Our target is cytochrome b-c1 complex subunit 6, from fabids: MADEEPVDQKRYLEEACKPKCVKPLLEYQACVKRIQGDDSGHKHCTGQYFDYWSCVDKCVAPKLFTKIK

And here is our starting nanobody: QVQLVESGGGLVQTGGSLRLSCAASGRTGSLLEMGWFRQAPGKEREFVSSITLRMDVTFYANSVKGRFTISRDNAKNTVYLQMNSLKAEDTAVYYCAASTRVYAGYKLVGRYDYWGQGTQVTVSS

In silico complex, binder last:
């Protein structure tokens, strides 16, 4: 069997980990709705973006390293 | 330092299609959102579309919904704007923009940190 590329394995694990991060995803989506009408330009959802990907990455990282070894 | 380079502009007939590309280079790891603005002669620069990078959440101005599609290729740090069913009103210089924050389709130019030089799109009948 041919081995998968590391990028393909990371992407596979990300899709498997996304369902475990629904709460931060919902918080991001709520932030986006909240600021869509804001004309001030001071509001952003950068923190919620990072909270979601931090959750996904924390799930992925140990699984990826285990499979590489 | 981030540089944005647009390509794919040109002359097209009404009802036609074009695909714009925006390639980001330099210290691109801090970019969180990229998008497109346009400016027709005698008008202010207006929001067209944007995408949150990695998350791929997309936003569109009402005037282009259903006709334009924004997408990206993370491997190339490149964002695309597929423009279908083009109208004379779409004639403008199209600018790529990028931000180090997630503004979720923010329409004001002052919150985008980086800009390209622009590419001309001309729609004729």
């Amino acid at each position: 069997m041919a081995d998968e590329e590391p990028v393909d394995q990371k992407r596979y694990l990300e899709e498997a980990c996304k369902p475990k991060c629904v709460k931060p995803l919902l918080e991001y989506q709520a932030c986006v709705k909240r600021i869509q009408g804001d004309d001030s330009g001071h509001k952003h959802c950068t923190g919620q973006y990072f909270d979601y990907w931090s959750c996904v990455d924390k799930c992925v990282a140990p699984k990826l390293f285990t499979k590489i070894k | 330092q981030v540089q944005l380079v647009e390509s794919g502009g040109g002359l097209v007939q009404t009802g036609g299609s074009l695909r714009l590309s925006c390639a980001a280079s330099g210290r691109t790891g801090s970019l969180l959102e990229m998008g497109w603005f346009r400016q027709a002669p005698g008008k202010e620069r207006e929001f067209v579309s944007s995408i949150t990078l990695r998350m791929d959440v997309t936003f569109y101005a009402n005037s282009v919904k259903g006709r334009f599609t924004i997408s990206r290729d993370n491997a190339k740090n490149t964002v695309y704007l597929q423009m279908n069913s083009l109208k004379a009103e779409d004639t403008a210089v199209y600018y790529c923009a990028a931000s180090t924050r997630v503004y979720a389709g923010y329409k004001l130019v002052g919150r985008y940190d980086y800009w390209g030089q622009g590419t001309q799109v001309t729609v004729s009948s």

The site consists of target helices rich in aromatics, including Y28, Y49, F50 and W53, and a polar loop running from Q36 to C45. We number each chain sequentially, without an antibody scheme. Every structure and binding outcome here is computed, and none has been measured. Each step modifies the best design so far, which we call the parent.

## Step 1: R111T

We begin in CDR3 with R111T, a predicted loss. The arginine hydrogen-bonds to target H42 and the G41 backbone. Threonine is probably too short to do either, though the variant's placement is uncertain.

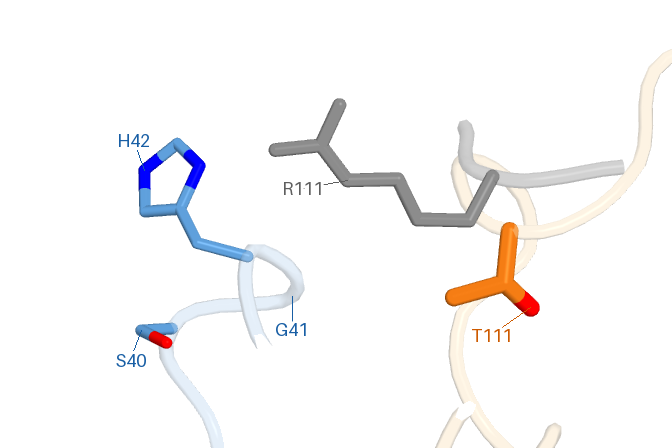
R111T overlaid on the parent's pose, with the old side chain gray, the new one orange, and target S40, G41 and H42 blue. Here and below, any dashes link polar atoms that lie close in one sampled model; the description keeps to bonds found in a majority of the models.

## Step 2: Y103K and Y106W

With Y103K and Y106W in CDR3, computed binding goes down. Binder Y103 rests against target K43 and H44, while Y106 hydrogen-bonds to the G41 backbone. Losing either tyrosine could matter, and we have no reliable pose to distinguish them.

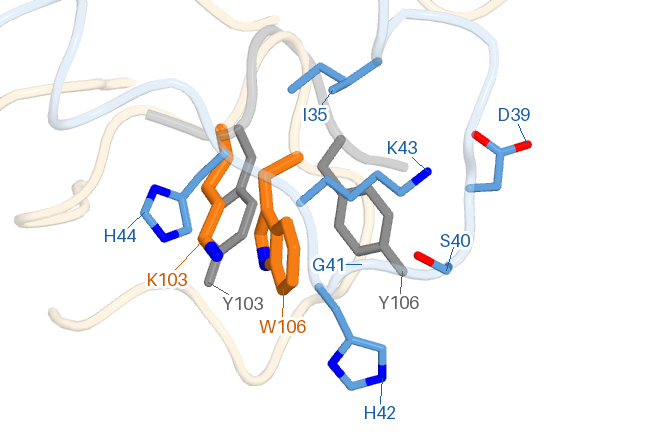
Y103K and Y106W beside target residues D39 through H44.

## Step 3: T52S and R54I

In CDR2, T52S and R54I bring a large predicted loss. Binder T52 only grazes target Y28, but R54 lies against W53 and forms salt bridges with target E14 and D57. The variant cannot be placed reliably, but isoleucine's lack of charge makes it the likelier cause.

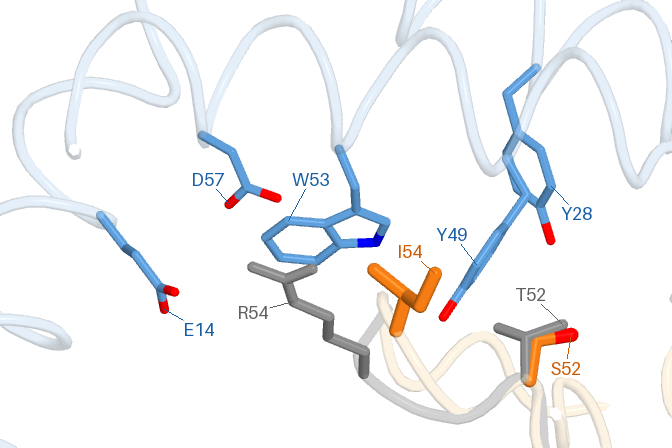
T52S and R54I overlaid on the parent's pose, near target E14, Y28, W53 and D57.

## Step 4: L53H

Computed binding falls with L53H, also in CDR2. The leucine hydrogen-bonds to target Y49 through its backbone, which histidine could do too. With the new pose unresolved, the contacts don't explain this one.

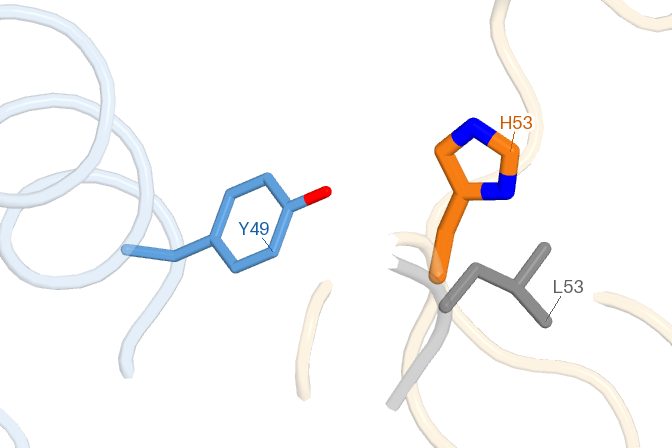
L53H beside target Y49.

## Step 5: R101K and Y103R

Back in CDR3, R101K and Y103R give a predicted gain and become the parent. Binder K101 still touches target H44, without arginine's hydrogen bond. R103 trades tyrosine's contact with target K43 for a hydrogen bond to the G41 backbone. That bond may help, but the substitutions share the credit.

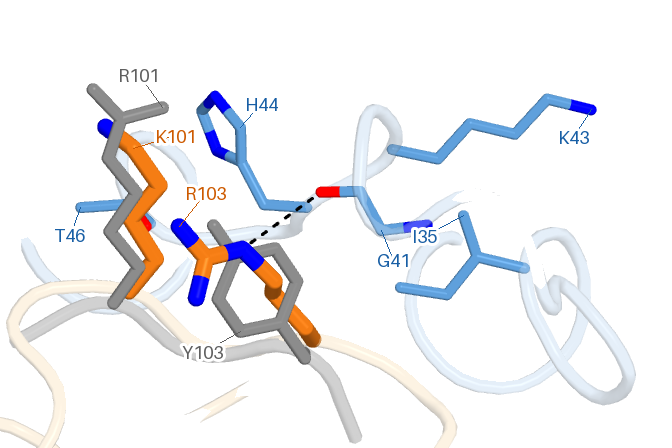
R101K and Y103R with target G41, K43 and H44.

## Step 6: L32D and T52L

Now take L32D in CDR1 with T52L in CDR2: computed binding drops sharply. In this parent, L32 touches target T46, Y49 and F50, and T52 also meets Y49. No dependable pose emerges. Burying a charge among those rings is probably costly, and leucine at 52 might crowd them.

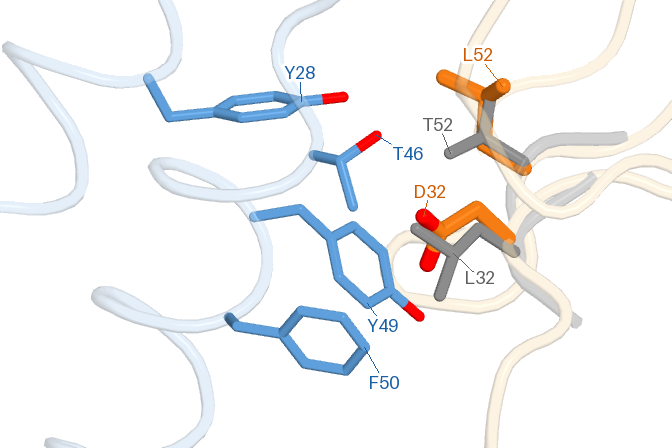
L32D and T52L overlaid on the parent's pose, near target Y28, T46, Y49 and F50.

## Step 7: M55V and A104G

Pairing M55V in CDR2 with A104G in CDR3 produces a large predicted loss. The methionine nestles among target Y28, Y49, Y52 and W53, and the alanine touches I35. Both substitutions remove nonpolar surface, a plausible cause, although the resulting geometry is uncertain.

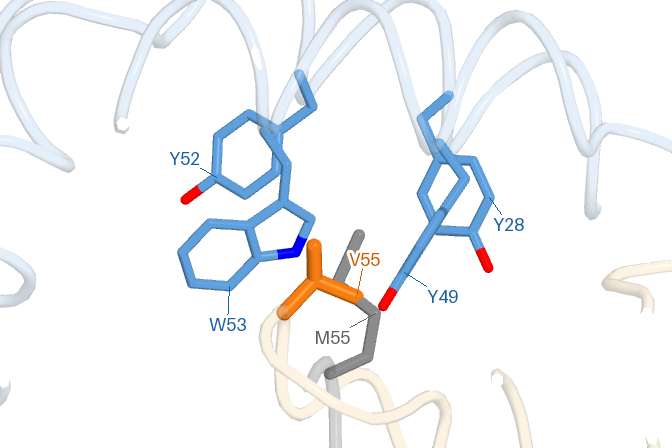
M55V among target Y28, Y49, Y52 and W53.

## Step 8: V102T

V102T, alone in CDR3, sends computed binding far down. The valine fits against target Y28, C45 and Y49, while its backbone hydrogen-bonds to C45 and T46. We get no trustworthy pose, but threonine has nearly the same shape, suggesting that this spot tolerates a hydroxyl poorly.

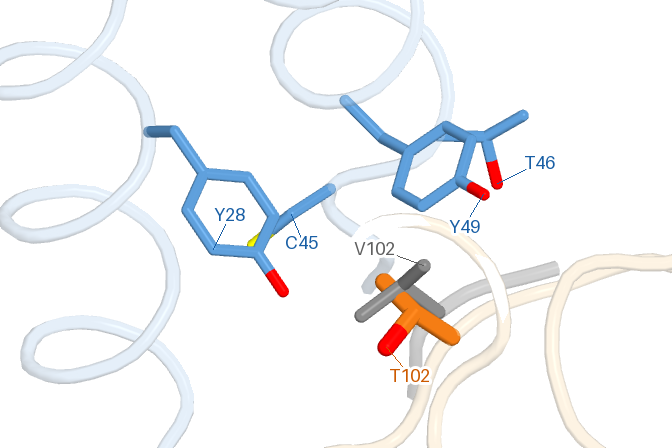
V102T overlaid on the parent's pose, with target Y28, C45, T46 and Y49.

## Step 9: R103K and A104S

Next come R103K and A104S in CDR3, and a predicted loss. Lysine gives up arginine's hydrogen bond to the target G41 backbone. Serine keeps alanine's I35 contact and adds bonds to target D38 and the G41 and K43 backbones. Why isn't that enough? Perhaps the new bonds don't repay the cost of displacing water.

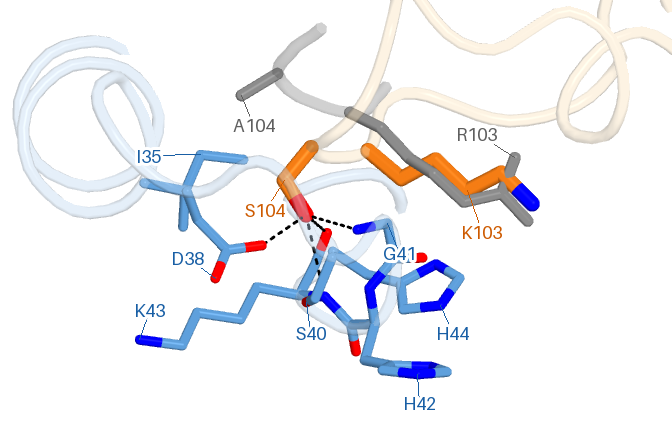
R103K and A104S near target I35, D38, G41, K43 and H44.

## Step 10: V57D and T100R

With V57D in CDR2 and T100R in CDR3, computed binding goes up, and both carry forward. The valine had no consistent contact, whereas binder D57 hydrogen-bonds to target Y28. Position 100 just brushes target T46, before and after. Binder F59 and Y106 also gain contacts with the target loop, so the aspartate is only one candidate explanation.

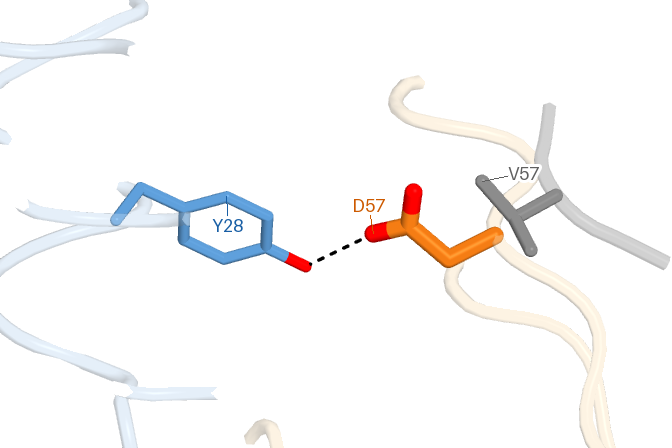
V57D beside target Y28.

## Step 11: V102P

V102P in CDR3 gives a large predicted loss. Proline has no backbone NH, and valine's hydrogen bonds to target C45 and T46 disappear. The nanobody shifts, putting proline against target Y49 and F50, while binder L32 loses both rings. Backbone geometry appears to matter here too.

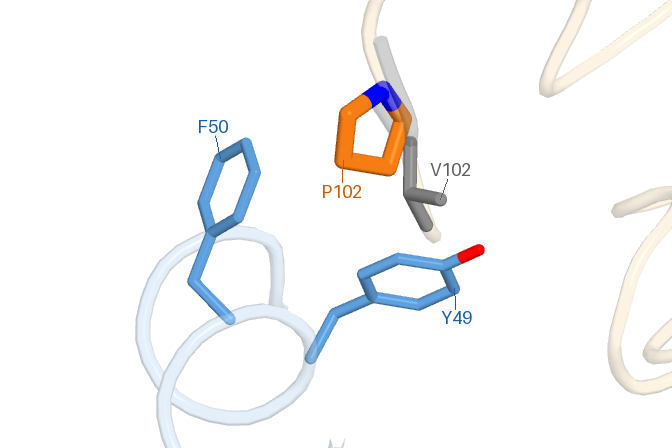
V102P near target Y49 and F50, with the parent overlaid on the new pose.

## Step 12: T52V

In CDR2, T52V yields a predicted gain and joins the parent. Threonine hardly reached target Y28, while valine settles against Y49. Exchanging a hydroxyl for a methyl probably suits that aromatic surface, with little change in size.

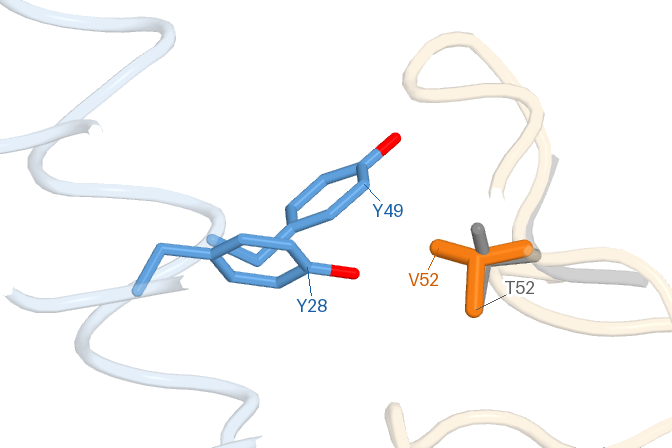
T52V with target Y28 and Y49.

## Step 13: L32I and F59D

Computed binding falls steeply with L32I in CDR1 and F59D in CDR2. Isoleucine retains target Y49 and F50 and adds T46, but aspartate loses phenylalanine's contact with target V32. That points toward the missing ring, though several contacts elsewhere also go.

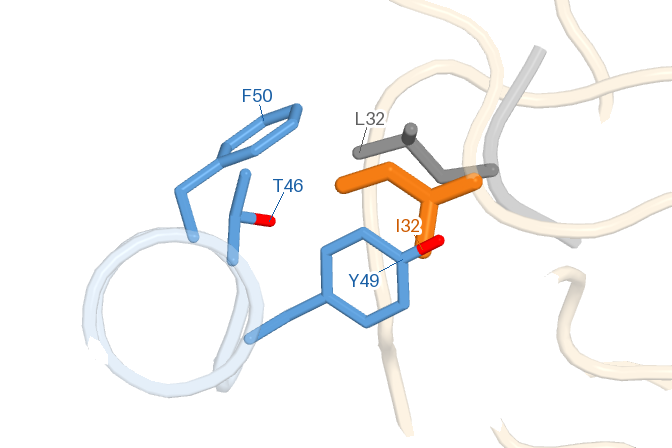
L32I beside target T46, Y49 and F50.

## Step 14: L32Y and A104F

What about L32Y in CDR1 with A104F in CDR3? The predicted loss is large. Tyrosine keeps target Y49 and F50, but position 104 leaves target V32 and Q36 for Y28 and H44 through T46. The nanobody moves, and its R54 loses the salt bridge to target D57. The added bulk may be forcing it aside.

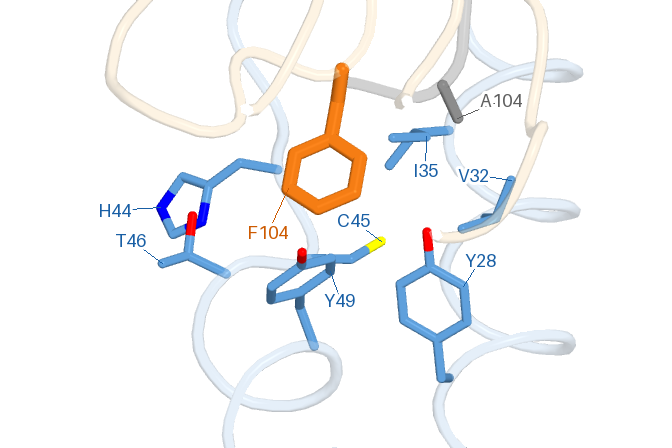
A104F among target Y28, V32, I35 and H44 through T46.

## Step 15: M55V and R103Q

M55V returns in CDR2, now with R103Q in CDR3, and computed binding declines. Valine reaches target Y28 and Y49 but misses Y52 and W53. Glutamine loses arginine's bonds to the target G41 and K43 backbones and merely skims I35. Either shortening could be responsible.

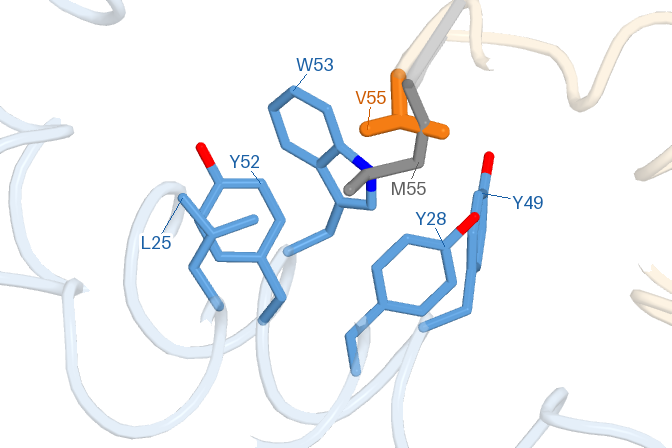
M55V with target L25, Y28, Y49, Y52 and W53.

## Step 16: L53F and F59N

Two CDR2 substitutions, L53F and F59N, give a predicted loss. Position 53 keeps its backbone bond to target Y49, but position 59 lets go of target V32, and binder A104 loses I35 and Q36. Again, suspicion falls on removing the ring at 59.

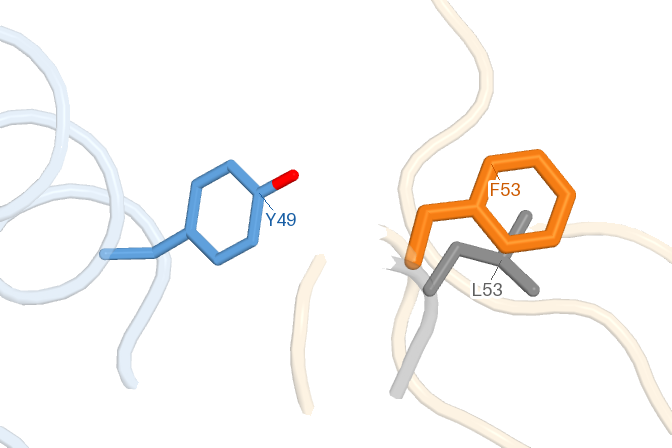
L53F beside target Y49.

## Step 17: R54I and V102Q

With R54I in CDR2 and V102Q in CDR3, computed binding plunges. Isoleucine cannot make arginine's salt bridges to target E14 and D57, and glutamine is larger and more polar than the valine against Y28 and Y49. Both plausibly hurt, though the pose is too uncertain to show how.

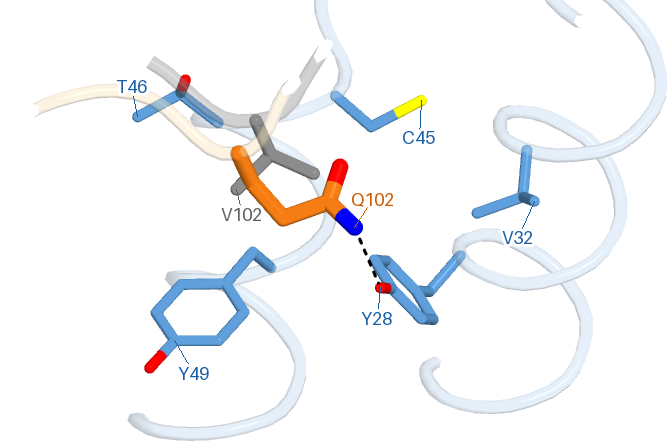
V102Q near target Y28, V32, C45, T46 and Y49.

## What this target wants

The best design comes from step 12. It carries T52V, V57D, T100R, R101K and Y103R, with a confidently modelled interface and a large predicted gain over the start.

Here is its sequence: QVQLVESGGGLVQTGGSLRLSCAASGRTGSLLEMGWFRQAPGKEREFVSSIVLRMDDTFYANSVKGRFTISRDNAKNTVYLQMNSLKAEDTAVYYCAASRKVRAGYKLVGRYDYWGQGTQVTVSS

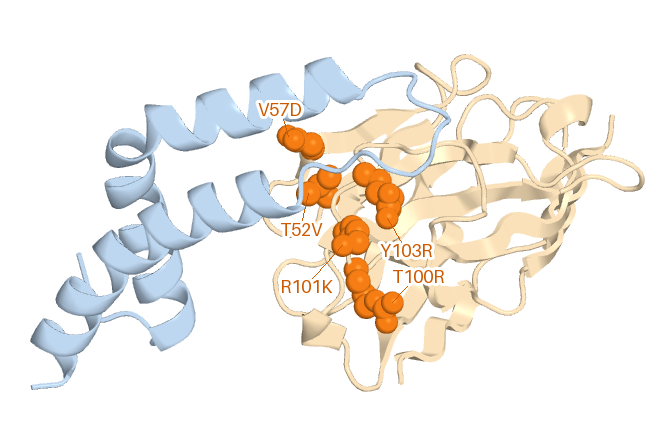
The whole final complex, with the target pale blue, the binder pale orange and the substituted side chains as orange spheres.

So what do the predictions favor? Against the target's aromatics, they favor nonpolar binder residues of fitting size: valines at 52 and 102, each supported by single substitutions, and probably L32 and M55. Paired substitutions also suggest keeping F59 against target V32 and a small alanine at 104.

Around that core, they favor polar side chains that reach a partner: binder R54 for target E14 and D57, binder D57 for target Y28, and binder R103, Y106 and R111 for the target's loop backbone near G41. The separate contributions of binder R100 and K101 remain unclear.

The predictions argue against polarity or proline at binder position 102. With less certainty, because those substitutions come in pairs, they also argue against charge at 32, bulk at 104, and shorter side chains at 54, 55 or 59.